Side-chain recognition between a minibinder and SsrA-binding protein

Target, SsrA-binding protein from Lactobacillus johnsonii: MKQKADNLIAQNKKASHDYFIKETLEAGIALTGTEIKSIRARRINLRDGYVQIINGSAFLENVHISEYKEGNRYNHDPLRSRRLLLHKREIARLAGIQAQQGMAIIPLKVYLKHGFAKVLIGVGQGKKQYDKRQTIKKRDQDREIHRKYGI

Starting binder, 92 residues: MSERAREVIEEMEGYYKEMKEKNPNPNEEEKELMALFKETLEVLKSGDITEKKLKKLLKKLSKFHEQNDDADIELQKLIMFVGDQLEEMEEQ

The predicted pose of the binder on its target:
């Protein structure tokens, strides 16, 4: 048994290439019904995904879940921001890690447990030497967060 | 049952009561959601929680979520909590 009764849906192979994974944490993902159907069809891509903590909430970003093709008009935006379901203590801890230079929070795996989608997220230190945050000012980032999330 | 689990149950009870207060004339979908919350909370508080009961609840909750295409965050938190309790029992 490669999974402990869990059904592995997607794995982020890029993450182990780009990061030293220091620890992992399991989270739920707030999904629409069409997204759950697409995930069961394994139509999800974690490659460019990351996690952000914004004003006490955790969000899964840049994860592509394809539209569910049944002619349904109630489909989802494939790249929408999705809230992660985590305990308050875990969110606070991840927020502290997010503030550390060179640290990122990345989706590693998505799997099903009892029909509900879970994501294994990793706390990783980037392997490549660079510092892109020097090109982004704090004020510009705060303005963009407010515009995008209304927080 | 852990102190953390009790806190989650109390939060969900609060949400359930608020849901009933804010919507005194629910449509059929909303009635079903309220009934699912009520049933789930009754089981979680009963002191007689079994894997069989939790599996049954998970099936009902997950089916409702998928069929109604509803992104209600509180329903999904409840589903995750029930699933976590079931997983804990299976590890015993």
């Amino acid at each position: 048994m490669k999974q402990k009764a869990d059904n592995l849906i997607a794995q982020n192979k890029k993450a182990s290439h780009d990061y030293f994974i220091k620890e992992t944490l399991e989270a739920g993902i707030a999904l629409t019904g069409t997204e759950i159907k697409s995930i069961r069809a394994r139509r999800i891509n974690l490659r460019d995904g990351y996690v952000q903590i914004i004003n006490g909430s955790a969000f899964l970003e840049n994860v592509h879940i394809s539209e569910y093709k049944e002619g349904n008009r109630y489909n989802h935006d494939p790249l929408r921001s999705r809230r992660l379901l985590l305990h308050k203590r875990e969110i606070a801890r991840l927020a502290g890690i997010q503030a550390q230079q060179g640290m990122a929070i990345i989706p590693l795996k998505v799997y099903l447990k009892h029909g509900f989608a879970k994501v294994l997220i990793g706390v990783g230190q980037g392997k490549k030497q660079y510092d892109k945050r020097q090109t982004i000012k704090k004020r510009d980032q705060d303005r963009e967060i407010h515009r995008k999330y209304g927080i | 049952m852990s102190e953390r689990a009790r806190e989650v149950i109390e939060e969900m009870e609060g949400y359930y009561k608020e849901m009933k207060e804010k919507n005194p004339n629910p449509n059929e979908e909303e009635k079903e959601l309220m009934a699912l919350f009520k049933e789930t909370l009754e089981v979680l508080k009963s002191g007689d929680i079994t894997e069989k009961k939790l599996k049954k609840l998970l099936k009902k909750l997950s089916k409702f979520h998928e069929q109604n295409d509803d992104a209600d965050i509180e329903l999904q938190k409840l589903i995750m909590f029930v699933g976590d309790q079931l997983e804990e029992m299976e590890e015993q």

The site spans a sheet bearing the target's Ala30, Leu85, Phe116 and the basic Arg83, Lys113 and Lys118, flanked by a helix carrying Ile36 and Arg40 and a loop carrying His114. The binder meets it mainly through helices 3 and 4. All structures and effects on binding described here come from a prediction model, not from laboratory experiments. Each step makes its changes in the template, the best design so far, and is compared with it.

1. Changing lysine 77 to glutamate and methionine 80 to isoleucine, both in helix 4, is predicted to be deleterious. Glu77 gains a salt bridge to target Lys118, while Ile80 trades methionine's contact with target Leu85 for Lys113. The binder shifts, and its His65 loses a hydrogen bond to the backbone of target Leu31, a disturbance that may outweigh the new charge pair. The starting design remains the template.

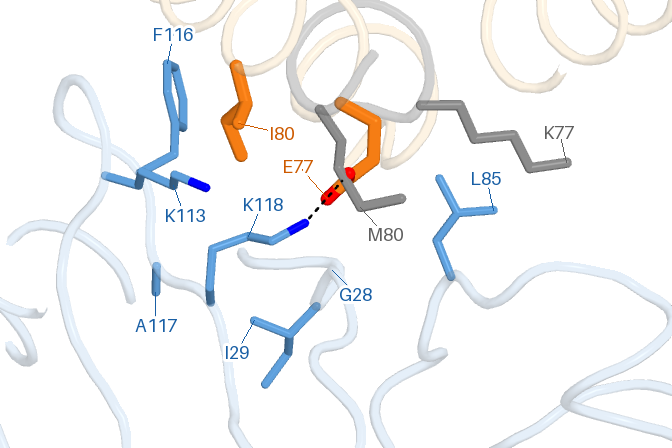
Methionine 80 to isoleucine and lysine 77 to glutamate near target Leu85, Phe116 and Lys118, with old side chains gray, new ones orange and target residues blue. These views use one predicted model apiece and draw its polar contacts as dashes; some don't hold up in repeat predictions, and the text doesn't count them.

2. With glutamate 66 to lysine in helix 3 and isoleucine 73 to alanine in helix 4, the modelled interaction gets weaker. Glu66 lay against target Ile36 and paired with Arg40; lysine, probably repelled by that arginine, finds no lasting partner. Ala73 keeps target Arg83 but no longer reaches Leu85, and the binder again moves.

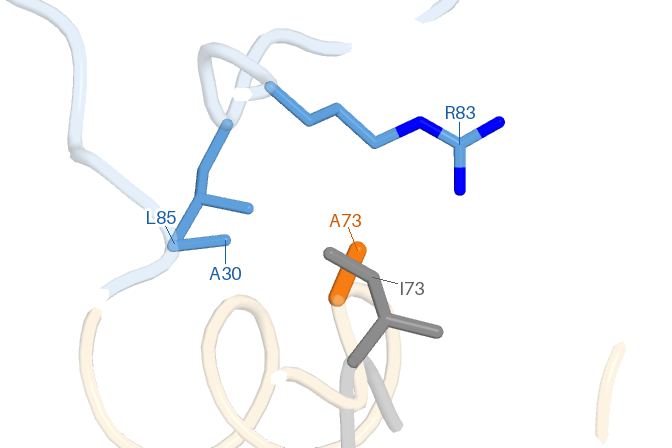
Isoleucine 73 to alanine beside target Ala30, Arg83 and Leu85.

3. Arginine 4 to glutamine in helix 1, together with glutamate 87 to arginine in helix 4, weakens the modelled interaction. Gln4 hydrogen-bonds to target His87, on which the arginine rested. Arg87 replaces a salt bridge to target Lys113 with two neighbouring positive charges, the likelier source of the penalty.

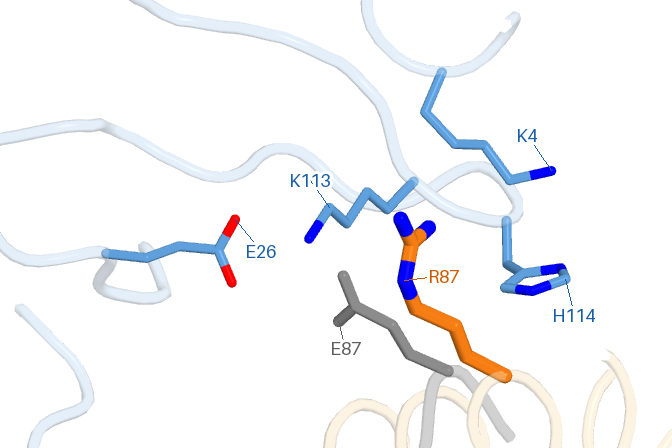
Glutamate 87 to arginine among target Lys4, Glu26, Lys113 and His114.

4. Histidine 65 to leucine and glutamate 66 to aspartate, adjacent in helix 3, are predicted to be deleterious as a pair. Leucine cannot repeat histidine's hydrogen bond to the backbone of target Leu31, and leaves Thr32 and Ile36. Aspartate keeps the charge but loses target Ile36 and Arg40, suggesting that reach also matters.

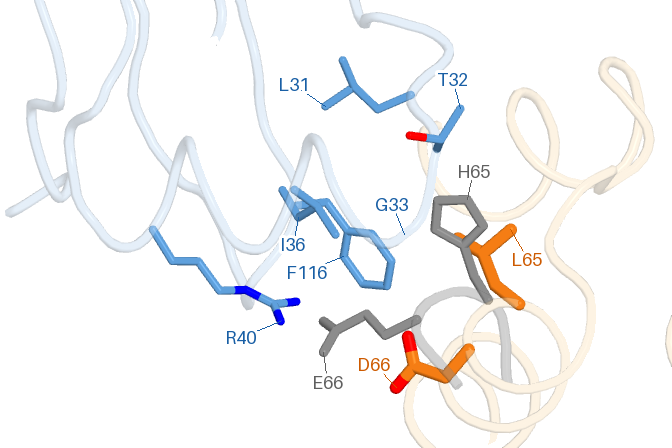
Histidine 65 to leucine and glutamate 66 to aspartate near target Leu31, Ile36 and Arg40.

5. When helix 4 takes isoleucine 73 to glutamine and glutamate 90 to alanine, the modelled interaction gets much weaker. Ile73 covered target Arg83 and Leu85, and Glu90 hydrogen-bonded to target His114. Removing support at both ends of the helix may be too costly, but the variant cannot be placed reliably enough to tell.

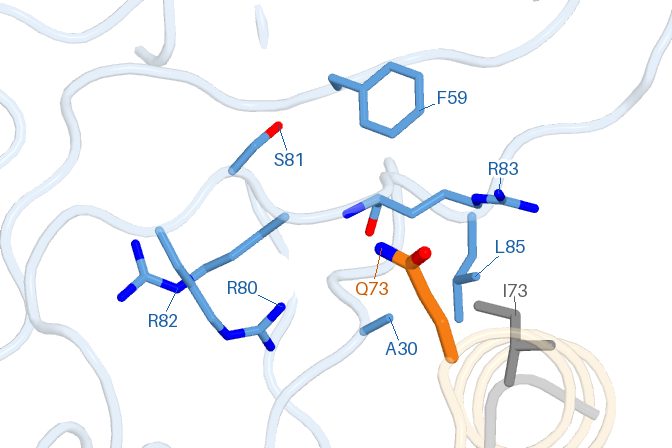
Isoleucine 73 to glutamine, overlaid on the template's pose, near target Ala30, Arg83 and Leu85.

6. The combination of glutamate 66 to glutamine and glutamate 87 to aspartate is predicted to be deleterious. Asp87 still pairs with target Lys113 and adds a hydrogen bond to His114. Uncharged Gln66, however, lets go of target Ile36 and Arg40, which seems the more probable cause.

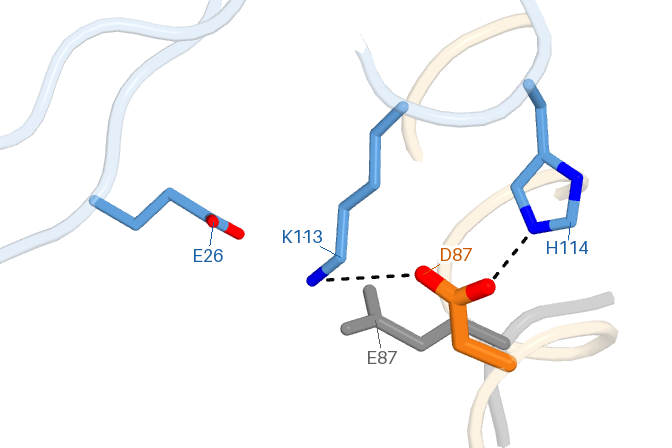
Glutamate 87 to aspartate beside target Glu26, Lys113 and His114.

7. After glutamate 66 to serine and, in the loop following helix 3, aspartate 69 to glutamate, the modelled interaction is weaker. Serine gives up the bridge to target Arg40 and merely grazes Gly33. Asp69 hydrogen-bonded to the backbone of target Thr34, whereas the longer glutamate only brushes Thr32, Tyr74 and Asn75.

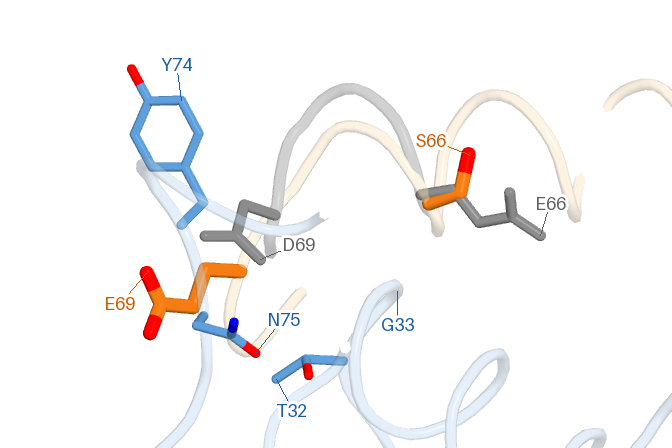
Aspartate 69 to glutamate and glutamate 66 to serine near target Thr32, Gly33 and Tyr74, with the old binder overlaid on the new pose.

8. Methionine 80 to isoleucine with glutamate 90 to lysine gives a weaker modelled interaction. Ile80 keeps target Phe116 and Lys118 but exchanges Leu85 for Gly28. Lys90 leans on target His114 without glutamate's hydrogen bond. Farther away, binder His65 and Glu66 both come off target Ile36, so the cost may be spread across the interface.

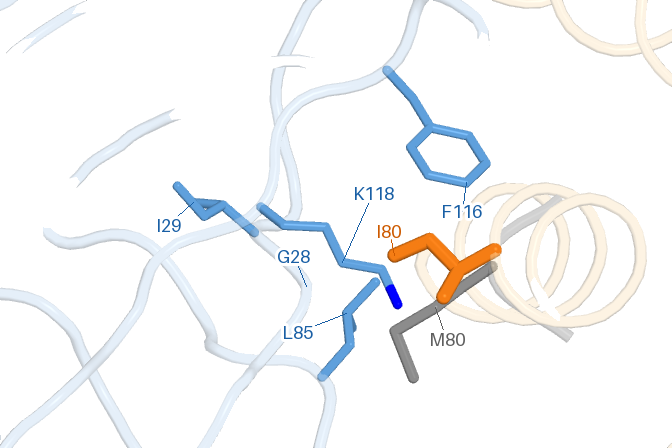
Methionine 80 to isoleucine beside target Gly28, Leu85, Phe116 and Lys118.

9. Aspartate 84 to serine and glutamate 90 to isoleucine, both in helix 4, are together predicted to be strongly deleterious. The original acids supplied a salt bridge to target Lys118 and a hydrogen bond to His114. No dependable arrangement emerges for the variant, so the two losses cannot be weighed separately.

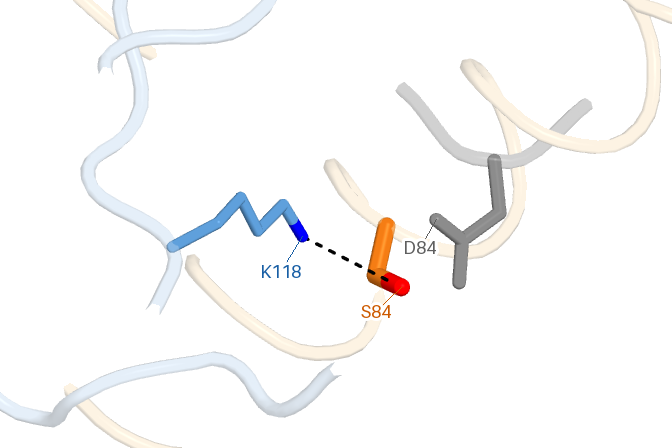
Aspartate 84 to serine beside target Lys118.

10. Aspartate 69 to tyrosine, paired with glutamine 76 to tryptophan in helix 4, is predicted to be deleterious. Tyr69 exchanges the hydrogen bond to target Thr34 for packing against Thr32, Tyr74 and Asn75. Trp76 hydrogen-bonds to the backbone of target Ile29 instead of Leu31 and reaches Leu85. Binder His65 leaves target Ile36, hinting that the added bulk disturbs the fit nearby.

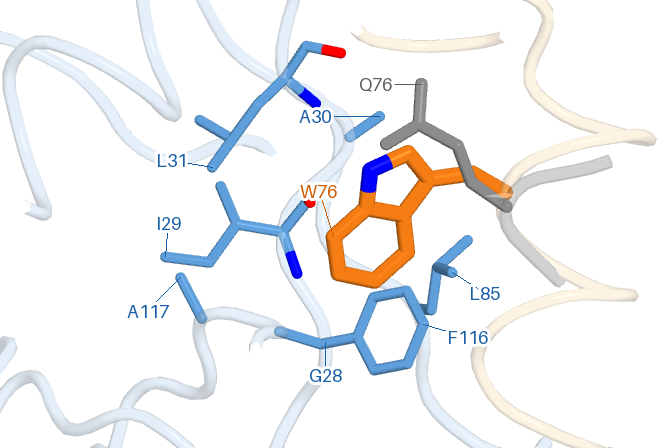
Glutamine 76 to tryptophan near target Ile29, Ala30, Leu31 and Leu85.

11. The modelled interaction gets weaker on changing glutamate 87 to isoleucine and glutamate 90 to glycine. Ile87 touches target Lys113 and His114 but cannot form a salt bridge, and Gly90 has no side chain to offer His114. Nonpolar contact appears a poor substitute for acids at this basic edge.

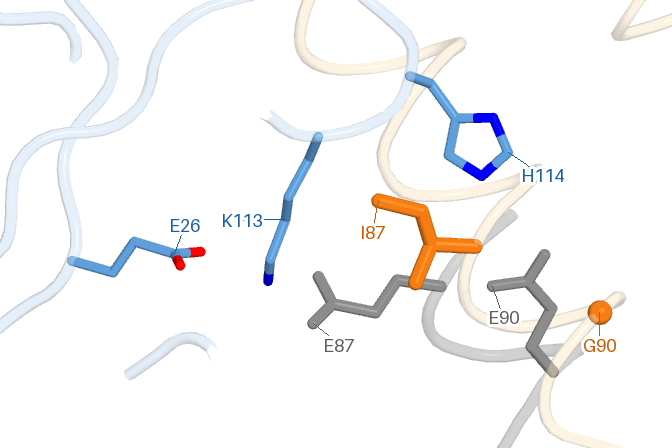
Glutamate 87 to isoleucine and glutamate 90 to glycine near target Glu26, Lys113 and His114.

12. Isoleucine 73 to leucine and lysine 77 to aspartate make the modelled interaction far weaker. In the template, Ile73 rests on target Arg83 and Leu85, and Lys77 just skims Leu85. The variant's placement is uncertain, and those modest contacts do not explain so large an effect.

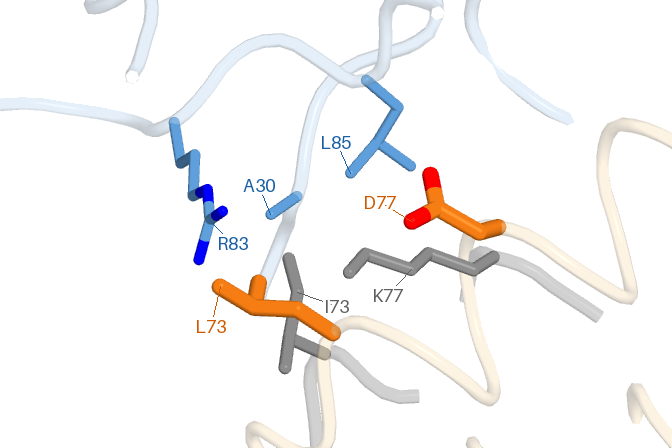
Isoleucine 73 to leucine and lysine 77 to aspartate near target Ala30, Arg83 and Leu85.

13. Glutamate 66 to proline with glutamine 76 to asparagine is predicted to be severely deleterious. Proline removes the charge that paired with target Arg40 and may distort helix 3. Short, polar asparagine may cover target Ala30 less well than glutamine. Without a trustworthy model of the complex, both explanations are tentative.

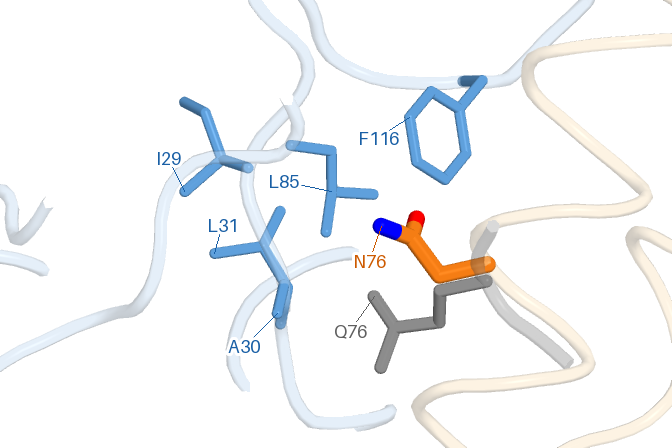
Glutamine 76 to asparagine, overlaid on the template's pose, near target Ala30 and Leu31.

14. Serine 62 to threonine in helix 3 with aspartate 84 to valine is predicted to be beneficial. Ser62 only brushed target His114, whereas threonine, larger by a methyl group, settles against Gly115. Val84 scarcely meets target Phe116, but removes an acid from beside target Glu26. Binder Glu87 takes over the bridge to target Lys118, and binder Glu90 now pairs with Lys113. Closer packing and reassigned charges may both help. This design becomes the template.

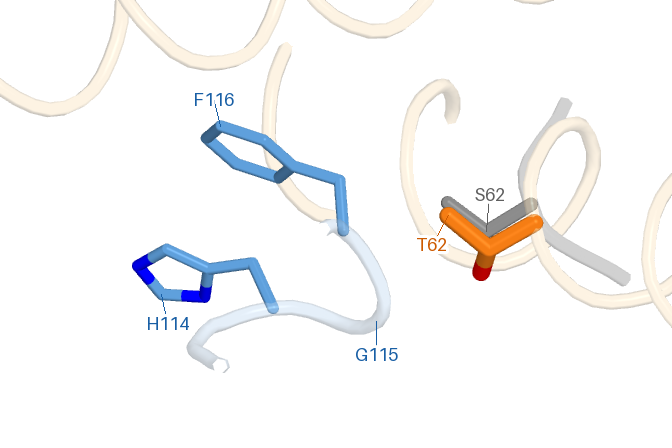
Serine 62 to threonine beside target His114, Gly115 and Phe116.

15. With glutamine 76 to valine and methionine 80 to tyrosine, the modelled interaction gets stronger. Val76 keeps target Ala30 while giving up the hydrogen bond to Leu31. Tyr80 retains methionine's contacts with target Gly28, Phe116 and Lys118 and adds Ala27 and Leu85. Its broad ring plausibly covers the small residues of the sheet better than methionine or isoleucine, although valine's share is unknown. Both changes join the template.

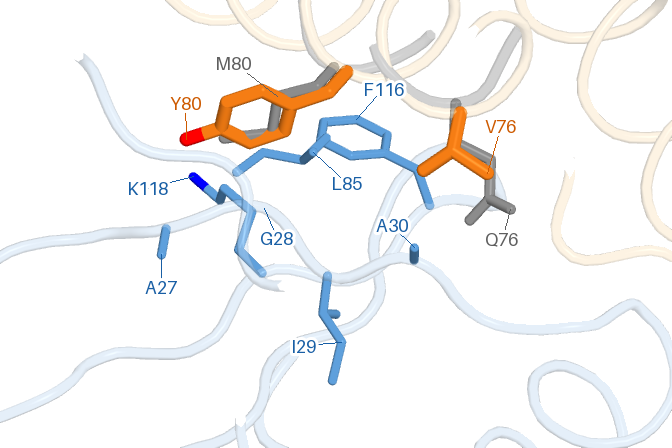
Methionine 80 to tyrosine and glutamine 76 to valine over target Ala27, Gly28, Ala30, Leu85 and Phe116.

16. Aspartate 70 to glutamate, in the loop before helix 4, with glutamate 87 to histidine is predicted to be strongly deleterious. Asp70 had only slight contact with target Leu31 and Thr32, but Glu87 held the remaining salt bridge to target Lys118. Losing that charge is a plausible cause, though the variant has no well-defined position on the target. The template stands.

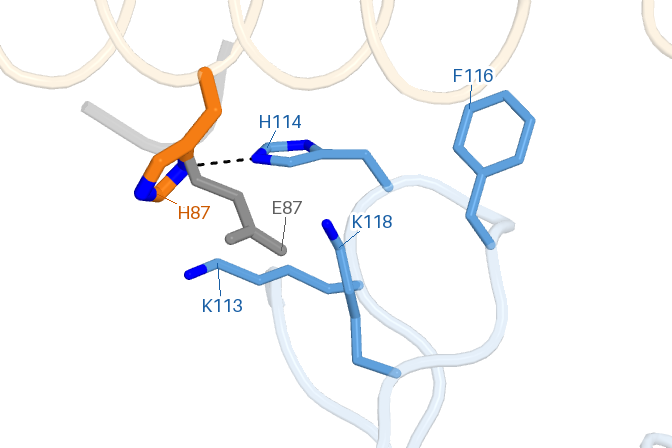
Glutamate 87 to histidine near target Lys113, His114, Phe116 and Lys118.

The best design is that of step 15, carrying Thr62, Val76, Tyr80 and Val84. Its interface is modelled with confidence, and its predicted interaction is far stronger than the starting binder's.

Final binder: MSERAREVIEEMEGYYKEMKEKNPNPNEEEKELMALFKETLEVLKSGDITEKKLKKLLKKLTKFHEQNDDADIELVKLIYFVGVQLEEMEEQ

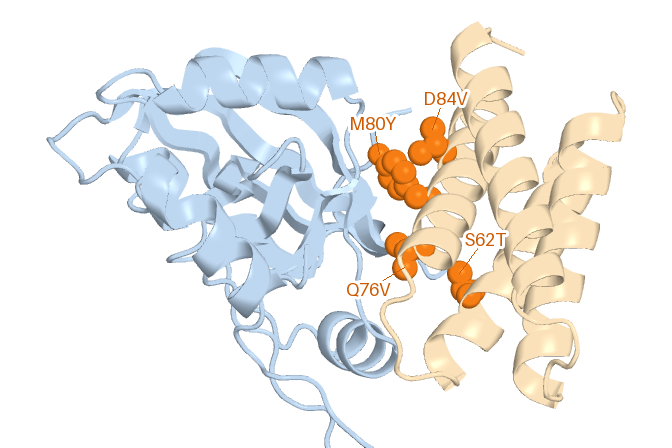
The final complex, with the target pale blue, the binder pale orange and side chains that differ from the start as orange spheres.

Since every change came with a partner, the preferences at single positions are inferences. At the centre, the predictions favor nonpolar cover: an aromatic ring at binder position 80 over target Gly28, Leu85 and Phe116, a compact valine at 76 on target Ala30, and isoleucine at 73 against target Arg83. Threonine at 62 suits target Gly115, and valine at 84 is favored alongside it, with other acids serving the target's lysines.

At the edges, the predictions favor polar groups with the right charge and reach. Binder His65 hydrogen-bonds to the backbone of target Leu31, Glu66 pairs with target Arg40, Glu87 with target Lys118, and Glu90 with target Lys113 and His114. They disfavor designs that reverse, remove or shorten these acids, put proline in helix 3, or add contacts in one place while loosening the hold on target Leu31 and Ile36.